# Minibinder variants against dephospho-CoA kinase from Eubacteriales

Target sequence: MEGLFAKPIIDIDVVIRNYDNFQEVKSKLEIIGYHHEGDLGIKDREAFAYNENEKTEFMTHHLYVCPQSSQELKRHIAFRDYLRVHKEDRDKYSEIKLQAARNNPTDIDSYIEAKSPLINEIYGRIGL

Starting binder sequence: QTIFERAGIVPVYLKDGSVEIRRNGEVKAEIFASKDRRALRQAIFITQRLVLALPDARIYKEDKLFN

Backbone model:
């Protein structure tokens, strides 16, 4: 598979109870090598980038701190939990992802659009 | 014994290919399945560092191909 998925990209969500804890979390992340980039204009998300130093070989990754109340986080978790217990839809989704990637190797918007019908169907079954 | 093991932090590999990072039996992080074994190994290491540093947070790593 080529294009969008030839380079590994690691995106990590750190979920905190609410923003009252944010300064403590920020300080701890800075101690272990992250720097805060701000919310970049996105509600309920604070972006952090990892500061490479000469003695670490971590892959490039992005870290996002979000509160537990984040609606997008809630949707993602519900979707994953649904697929964990519904093998037929899990297998169908895996096949659709592969087909979307083959058909749209460099176009992320078309890749996302190709997956959307099944994703929306599953959200409808969950009640989201 | 690693610093993570001393802190009670261990990976648990699930049948669907995902990985839970547990601390003293409590699930602190969930790493979605990936066929890229290097990316998965890095995600586990990075996540263990985060679990060690942020004991009150929950951590999720998602594969872009999954979303």
């Amino acid at each position: 598979m080529e294009g969008l998925f030839a380079k590994p990209i690691i995106d990590i969500d750190v979920v905190i109870r609410n923003y009252d804890n944010f300064q403590e979390v920020k300080s701890k992340l800075e101690i272990i090598g992250y720097h805060h980039e701000g919310d970049l204009g996105i509600k309920d998300r604070e972006a952090f980038a990892y500061n490479e130093n000469e003695k670490t070989e971590f892959m490039t990754h992005h870290l996002y701190v979000c509160p537990q109340s984040s609606q997008e986080l809630k949707r993602h978790i519900a979707f994953r939990d649904y697929l964990r217990v519904h093998k037929e839809d899990r297998d169908k989704y895996s096949e659709i992802k592969l087909q979307a990637a083959r058909n749209n190797p460099t176009d992320i918007d078309s890749y996302i659009e190709a997956k959307s019908p099944l994703i929306n169907e599953i959200y409808g079954r969950i009640g989201l | 014994q690693t610093i993570f093991e001393r802190a009670g932090i261990v990976p648990v590999y699930l049948k669907d290919g995902s990985v839970e990072i547990r601390r003293n039996g409590e699930v602190k992080a969930e790493i979605f399945a990936s066929k890229d074994r290097r990316a998965l190994r890095q995600a586990i290491f990075i996540t263990q560092r985060l679990v060690l540093a942020l004991p009150d947070a929950r951590i999720y790593k998602e594969d872009k191909l999954f979303n």

All structures and binding outcomes below were derived from computational predictions, and none was measured.

Trial 1. The binder mutations p.Arg38Trp and p.Ala39Leu, both in helix 2, were predicted to leave binding about the same. Leucine rested against target Pro8, Ile10 and Met59, which alanine had only grazed, while tryptophan lost arginine's marginal contact with target Met59. The added nonpolar contact brought no net gain, and the starting design remained the parent sequence.

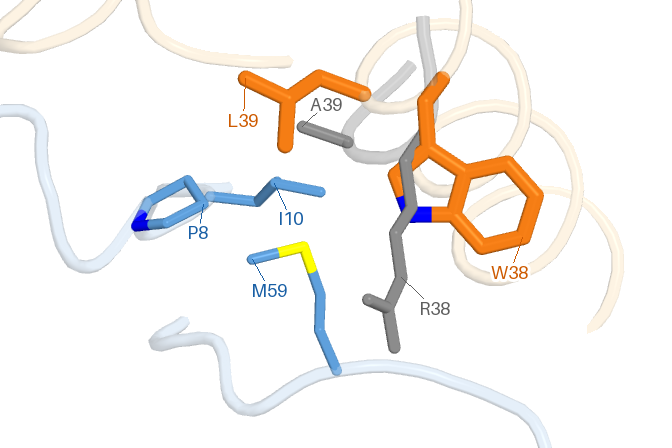
Binder p.Ala39Leu and p.Arg38Trp, with old side chains in gray, new ones in orange and target Pro8, Ile10 and Met59 in blue. These views use one predicted model apiece and draw its polar contacts as dashes; the discussion ignores those that don't recur across predictions.

Trial 2. With the loop mutations p.Phe32Gly and p.Lys64Gly, the design was expected to be a stronger binder. Position 32 gave up its contact with target Arg80, and position 64 exchanged a salt bridge with target Asp11 for a backbone hydrogen bond to target Lys97. Binder Ala33 and Lys35 newly engaged Met1 and Glu2 at the target's N-terminus, although salt bridges to target Arg84 were lost. Glycine's flexibility may have let the loops settle differently, but neither mutation was tested alone. Both entered the parent sequence.

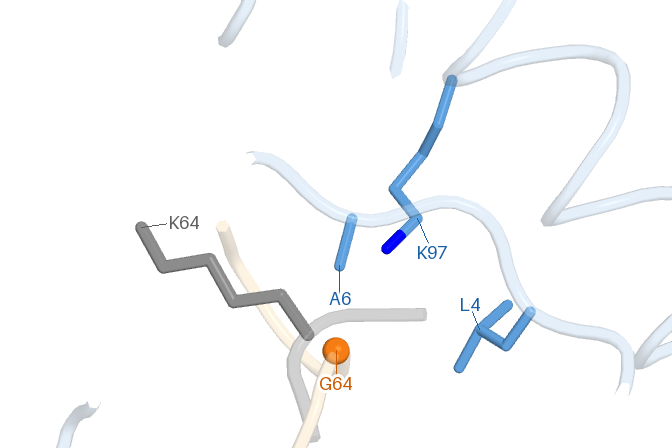
Binder p.Lys64Gly near target Leu4, Ala6 and Lys97, with the old binder laid onto the new pose.

Trial 3. Combining p.Arg49Lys with p.Asn67Phe was predicted to impair binding. In helix 2, arginine had hydrogen-bonded to the backbone of target Ile32 and lain against target Phe58, whereas lysine only brushed the latter. At the binder's C-terminus, asparagine had hydrogen-bonded to the backbone of target Lys7 and Ile9 and, through its own backbone, to target Lys97 and Tyr111. Phenylalanine found no lasting partner. Either loss could have been responsible.

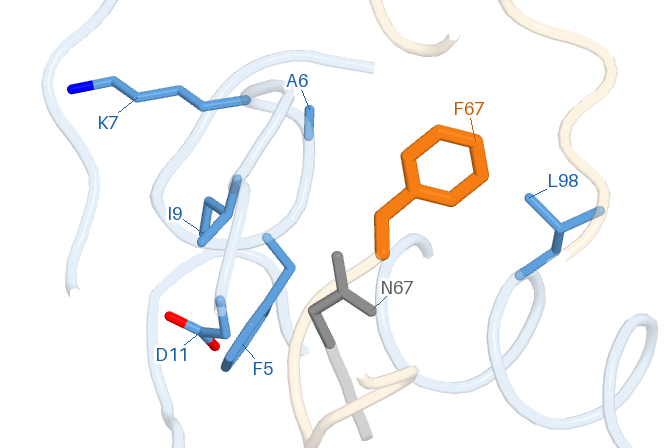
Binder p.Asn67Phe with target residues including Lys7, Ile9 and Asp11.

Trial 4. The variant carrying p.Leu54Tyr and p.Asn67Trp was expected to be a much weaker binder. Tyrosine kept the loop's contacts with target Val25, Lys28 and Leu29 and added a hydrogen bond to the backbone of the last. Tryptophan, however, traded asparagine's hydrogen bonds for contact with target Arg45, and the binder shifted on the target. The bulky ring may have dislodged the tail, though a contribution from tyrosine could not be excluded.

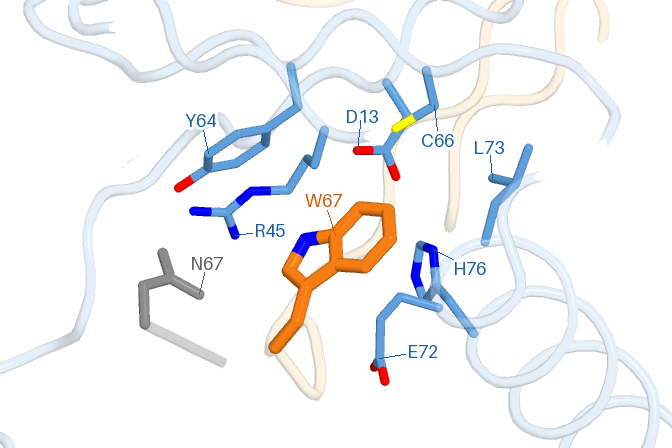
Binder p.Asn67Trp near target Arg45, Tyr64 and His76, with the old binder laid onto the new pose.

Trial 5. Together, p.Arg38Lys and p.Glu62Lys were predicted to impair binding. Position 38 stayed peripheral. In strand 4, binder Lys62 gained a salt bridge with target Asp13 and backbone pairing with target Asp11, which glutamate had scarcely reached. These gains may have been outweighed elsewhere, as binder Ala33, Lys35 and Asp63 all released the target's N-terminus.

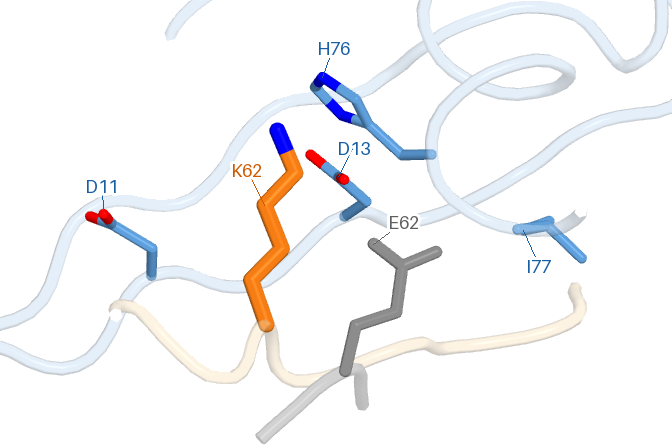
Binder p.Glu62Lys with target Asp11, Asp13, His76 and Ile77.

Trial 6. For p.Arg58Lys with p.Gly64Ser, predicted binding was essentially unchanged. Position 58, in strand 4, kept its backbone pairing with target Val15. Serine preserved the bond to target Lys97 and also reached target Met1 and Leu4, while binder Gln42 lost its hold on target Phe58 and Met59. A small side chain thus appeared tolerable at position 64, but neither mutation was retained.

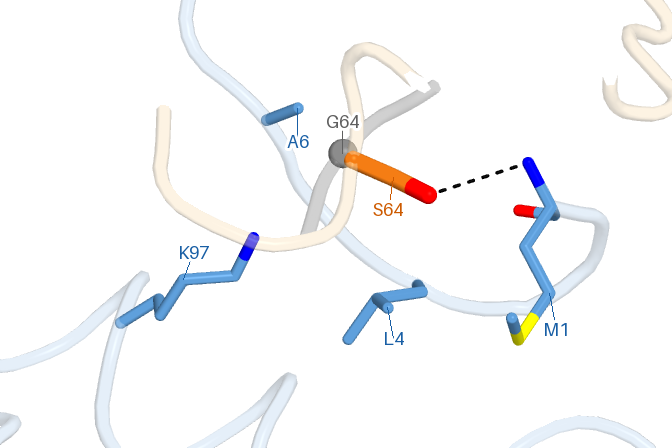
Binder p.Gly64Ser with target Met1, Leu4, Ala6 and Lys97.

Trial 7. Introducing p.Ala53Arg and p.Phe66Ser gave a design expected to be a weaker binder. Arginine, in helix 2, touched target Ile32 as alanine had. In the tail, phenylalanine had nestled against target His76, Phe79 and Ile119, with a backbone hydrogen bond to target Lys115; serine offered only a backbone bond to target Tyr93. Loss of the aromatic packing seemed the likelier cause, although it was not isolated.

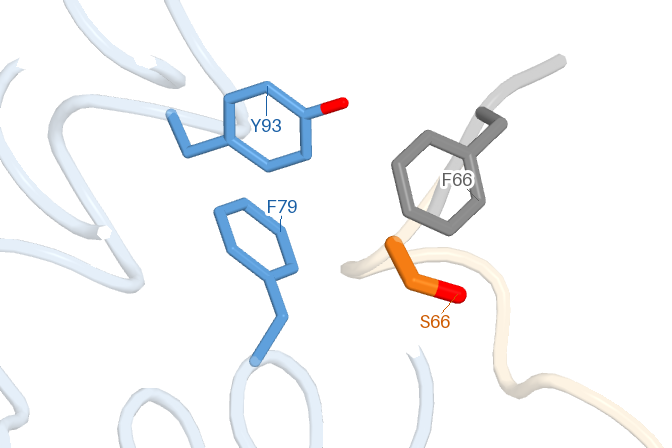
Binder p.Phe66Ser near target Phe79 and Tyr93, with the old binder laid onto the new pose.

Trial 8. On its own, p.Ala33Gly had no appreciable effect on predicted binding. This loop position hydrogen-bonded to target Met1 backbone to backbone with either residue, suggesting that the methyl group was dispensable. The parent sequence kept alanine.

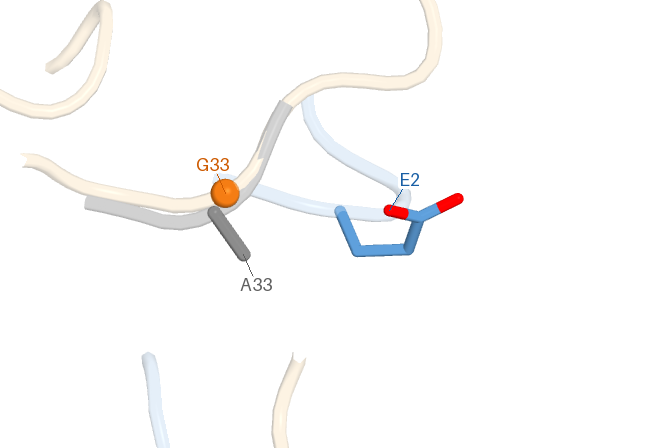
Binder p.Ala33Gly beside target Glu2.

Trial 9. The single mutation p.Asn67Tyr was predicted to impair binding. Tyrosine made no persistent contact, forfeiting the hydrogen bonds to target Lys7, Ile9, Lys97 and Tyr111, and binder Ala33 and Lys35 again left the target's N-terminus. This trial isolated position 67 and, with trials 3 and 4, suggested that a compact amide suited the target's loop backbone better than an aromatic ring did.

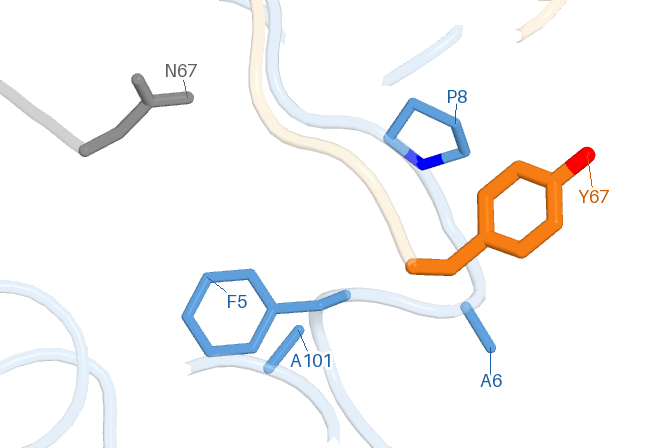
Binder p.Asn67Tyr near target Phe5, Ala6, Pro8 and Ala101, with the old binder laid onto the new pose.

Trial 10. A design with p.Asp63Val and p.Leu65Asp was expected to be a weaker binder than the parent sequence. Valine, in strand 4, lost aspartate's backbone pairing with target Met1. In the tail, leucine had leaned on target Phe79 and Arg80 and bonded through its backbone to target Tyr93, whereas aspartate merely skirted target Pro8, Ile9 and Lys97. A short, charged side chain was probably a poor substitute in that packing site.

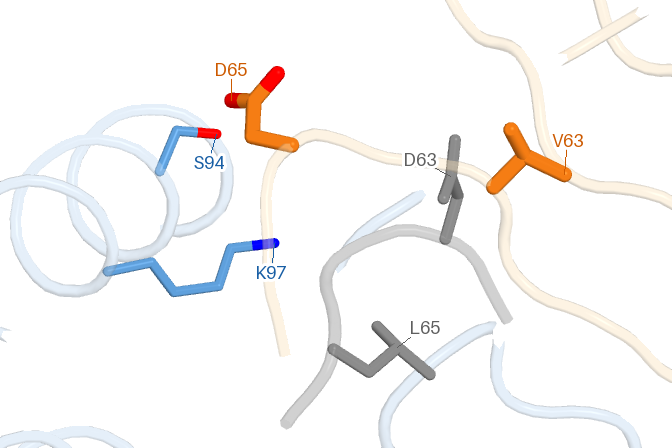
Binder p.Leu65Asp and p.Asp63Val near target Ser94 and Lys97, with the old binder laid onto the new pose.

Trial 11. In strand 2, p.Ser18Ala was predicted neither to improve nor to impair binding. Neither residue engaged the target consistently, so removing the hydroxyl presumably cost the interface nothing. The mutation was not kept.

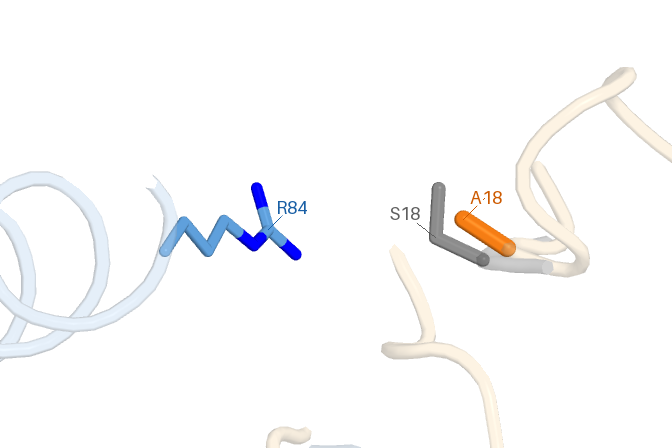
Binder p.Ser18Ala with target Arg84.

Trial 12. The pair p.Leu50Ile and p.Leu65Ile was expected to yield a comparable binder. Position 50, in helix 2, kept target Leu63 and moved from target Ile12 to Val14. Position 65 retained its contacts and added target Met1. Both sites appeared to accept a differently branched hydrophobic side chain, and the parent sequence stood.

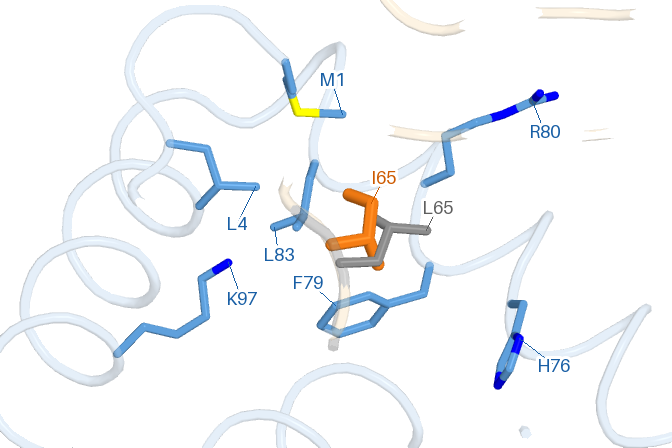
Binder p.Leu65Ile with target residues including Met1, Phe79 and Arg80.

Trial 13. With p.Lys61Ile in strand 4, predicted binding stayed level. Lysine had lain across target Ile10 and Ile12, presumably through its aliphatic stem, while isoleucine met only the latter. Binder Asn67 exchanged its hydrogen bond to target Lys7 for one to target Asp11. The positive charge seemed unnecessary, but the mutation was not adopted.

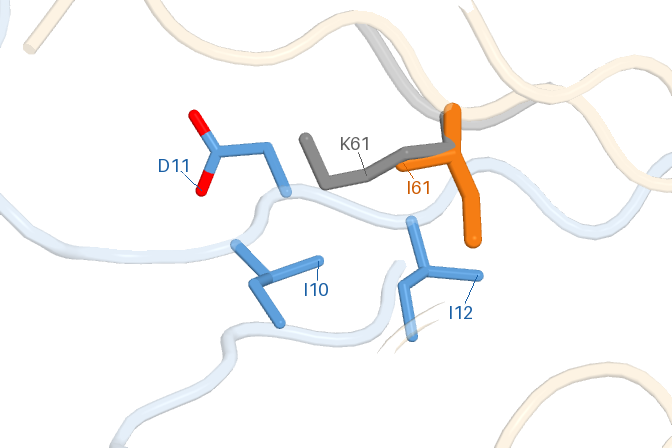
Binder p.Lys61Ile with target Ile10, Asp11 and Ile12.

Trial 14. The loop mutation p.Lys35Arg made little difference to predicted binding. Arginine formed a salt bridge with target Glu2, against which lysine had simply rested. Ion pairs often contribute little when water competes for both charges, which may have applied here. Lysine stayed in the parent sequence.

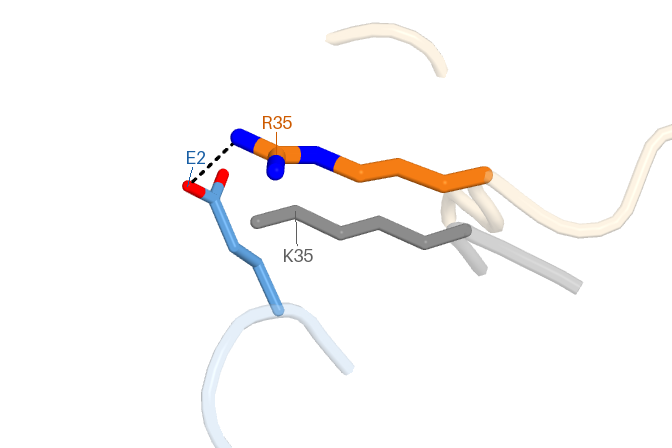
Binder p.Lys35Arg beside target Glu2.

Trial 15. Back in strand 4, p.Lys61Val was predicted to improve binding. Like isoleucine, valine kept the contact with target Ile12 and dropped that with target Ile10, and neighbouring binder Glu62 now paired with the backbone of target Asp11. A compact β-branched residue may have let the strands fit more closely. That same backbone bond had appeared without benefit in trial 8, however, so the contacts did not fully explain valine's advantage. The variant became the parent sequence.

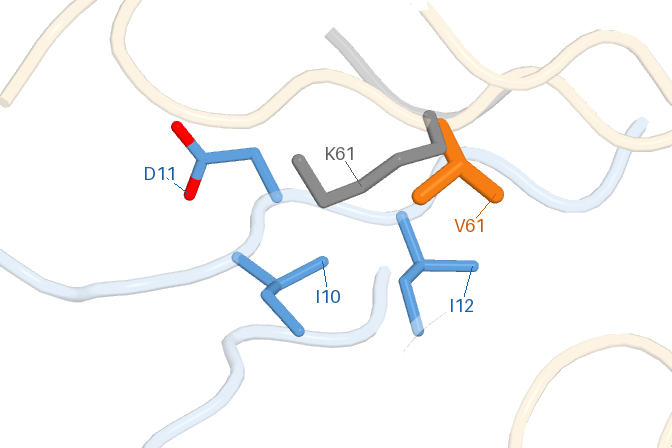
Binder p.Lys61Val with target Ile10, Asp11 and Ile12.

Trial 16. Tested alone, p.Arg58Lys was expected to give neither a stronger nor a weaker binder. As in trial 6, the hydrogen bond with target Val15 ran between backbones and survived the exchange of basic side chains. The mutation was not carried forward.

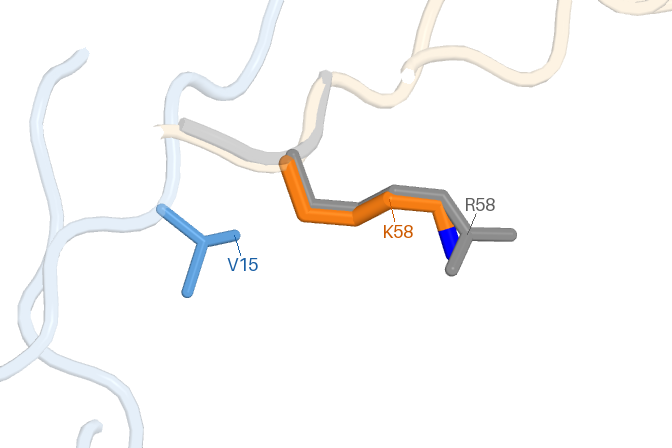
Binder p.Arg58Lys beside target Val15.

Trial 17. The combination of p.Ala53Gly and p.Glu62Arg left predicted binding much as it was. Glycine lost alanine's contact with target Ile32. Position 62 kept its backbone pairing, but its side chain turned from target Arg80 and Arg84 toward target Asp11, Asp13 and Tyr64, swapping a basic salt-bridge partner for an acidic one. Gains and losses may have cancelled, and the parent sequence was unchanged.

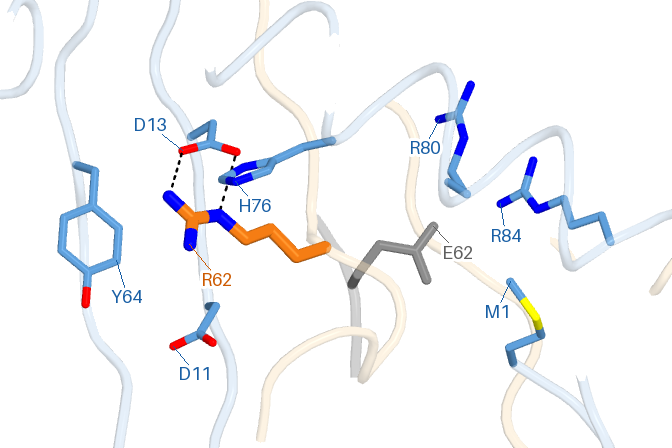
Binder p.Glu62Arg with target residues including Asp11, Asp13, Tyr64, Arg80 and Arg84.

Trial 18. In the tail, p.Leu65Gln was predicted to impair binding. Glutamine hydrogen-bonded to the backbone of target Phe5, abandoning leucine's contacts with target Phe79, Arg80 and Tyr93, and binder Gly64 lost its bond to target Lys97. Read alongside the aspartate and isoleucine variants, this single mutation suggested that a hydrophobic residue at position 65 anchored the tail.

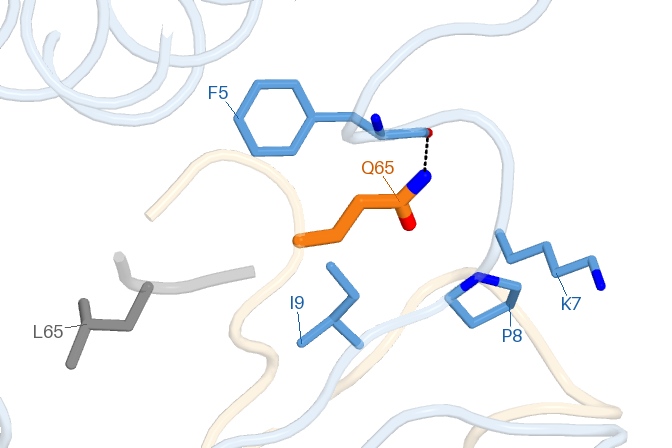
Binder p.Leu65Gln near target Phe5, Lys7, Pro8 and Ile9, with the old binder laid onto the new pose.

Trial 19. The variant carrying p.Phe45Ile and p.Asp63Ile was expected to be a stronger binder. In helix 2, isoleucine maintained phenylalanine's contact with target Phe58. Position 63 exchanged backbone pairing with target Met1 for nonpolar contact with target Pro8. Binder Gly64 also paired with the backbone of target Ile9, binder Ala43 reached target Ile10, and binder Glu62 gained a salt bridge with target Arg80. The extended backbone pairing was a plausible cause, but the two mutations could not be credited separately. Both were retained.

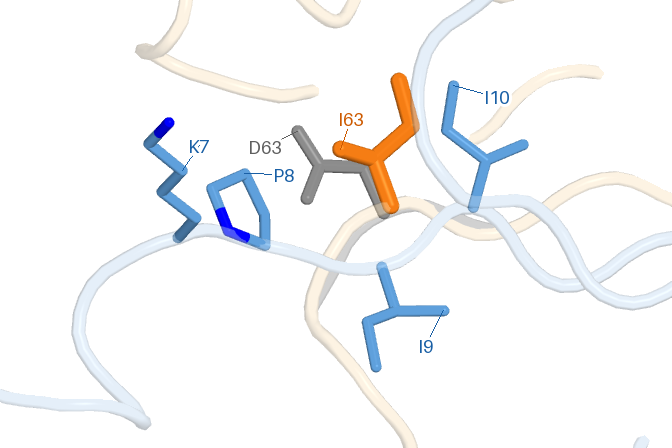
Binder p.Asp63Ile with target Lys7, Pro8, Ile9 and Ile10.

The design from trial 19 ranked best overall and carried p.Phe32Gly, p.Phe45Ile, p.Lys61Val, p.Asp63Ile and p.Lys64Gly. It was expected to be a much stronger binder than the starting design, and its interface was modelled with confidence.

Final binder sequence: QTIFERAGIVPVYLKDGSVEIRRNGEVKAEIGASKDRRALRQAIIITQRLVLALPDARIYVEIGLFN

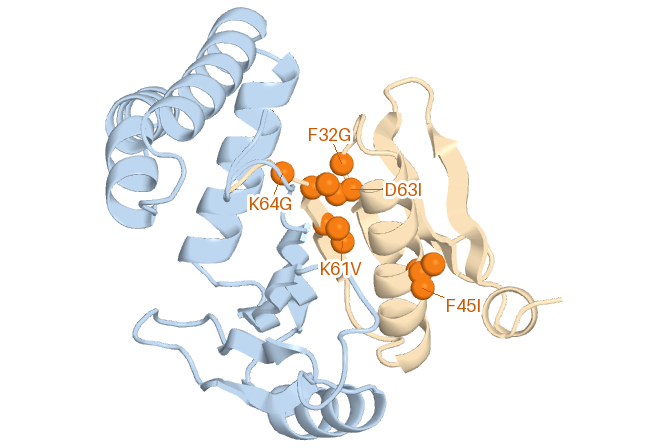
The final complex, with the target in pale blue, the binder in pale orange and side chains that differ from the start as orange spheres.

Overall, the predictions favored a binder whose residues 58, 60, 62 and 64 paired backbone to backbone with target Val15, Asp13, Asp11 and Ile9. Along this stretch, valine was preferred to lysine or isoleucine at position 61, and the best design had isoleucine at 63 and glycine at 64, each introduced with a second mutation. Nonpolar binder residues at 45, 46, 50, 53 and 54 covered target Phe58, His61, Ile12, Leu63 and the helix spanning Val25 to Ile32, supported by hydrogen bonds from binder Gln42 and Arg49. Acidic residues at binder positions 30 and 62 met target Arg80, with the latter also reaching target Arg84.

In the binder's tail, the predictions favored leucine or isoleucine at 65 and phenylalanine at 66, both against target Phe79, followed by asparagine at 67 to bond with the target's loop backbone. They argued against polar residues at 65, aromatic residues at 67 and, less directly, serine at 66. New salt bridges to target Glu2 or Asp13 brought no net predicted gain in the variants tried.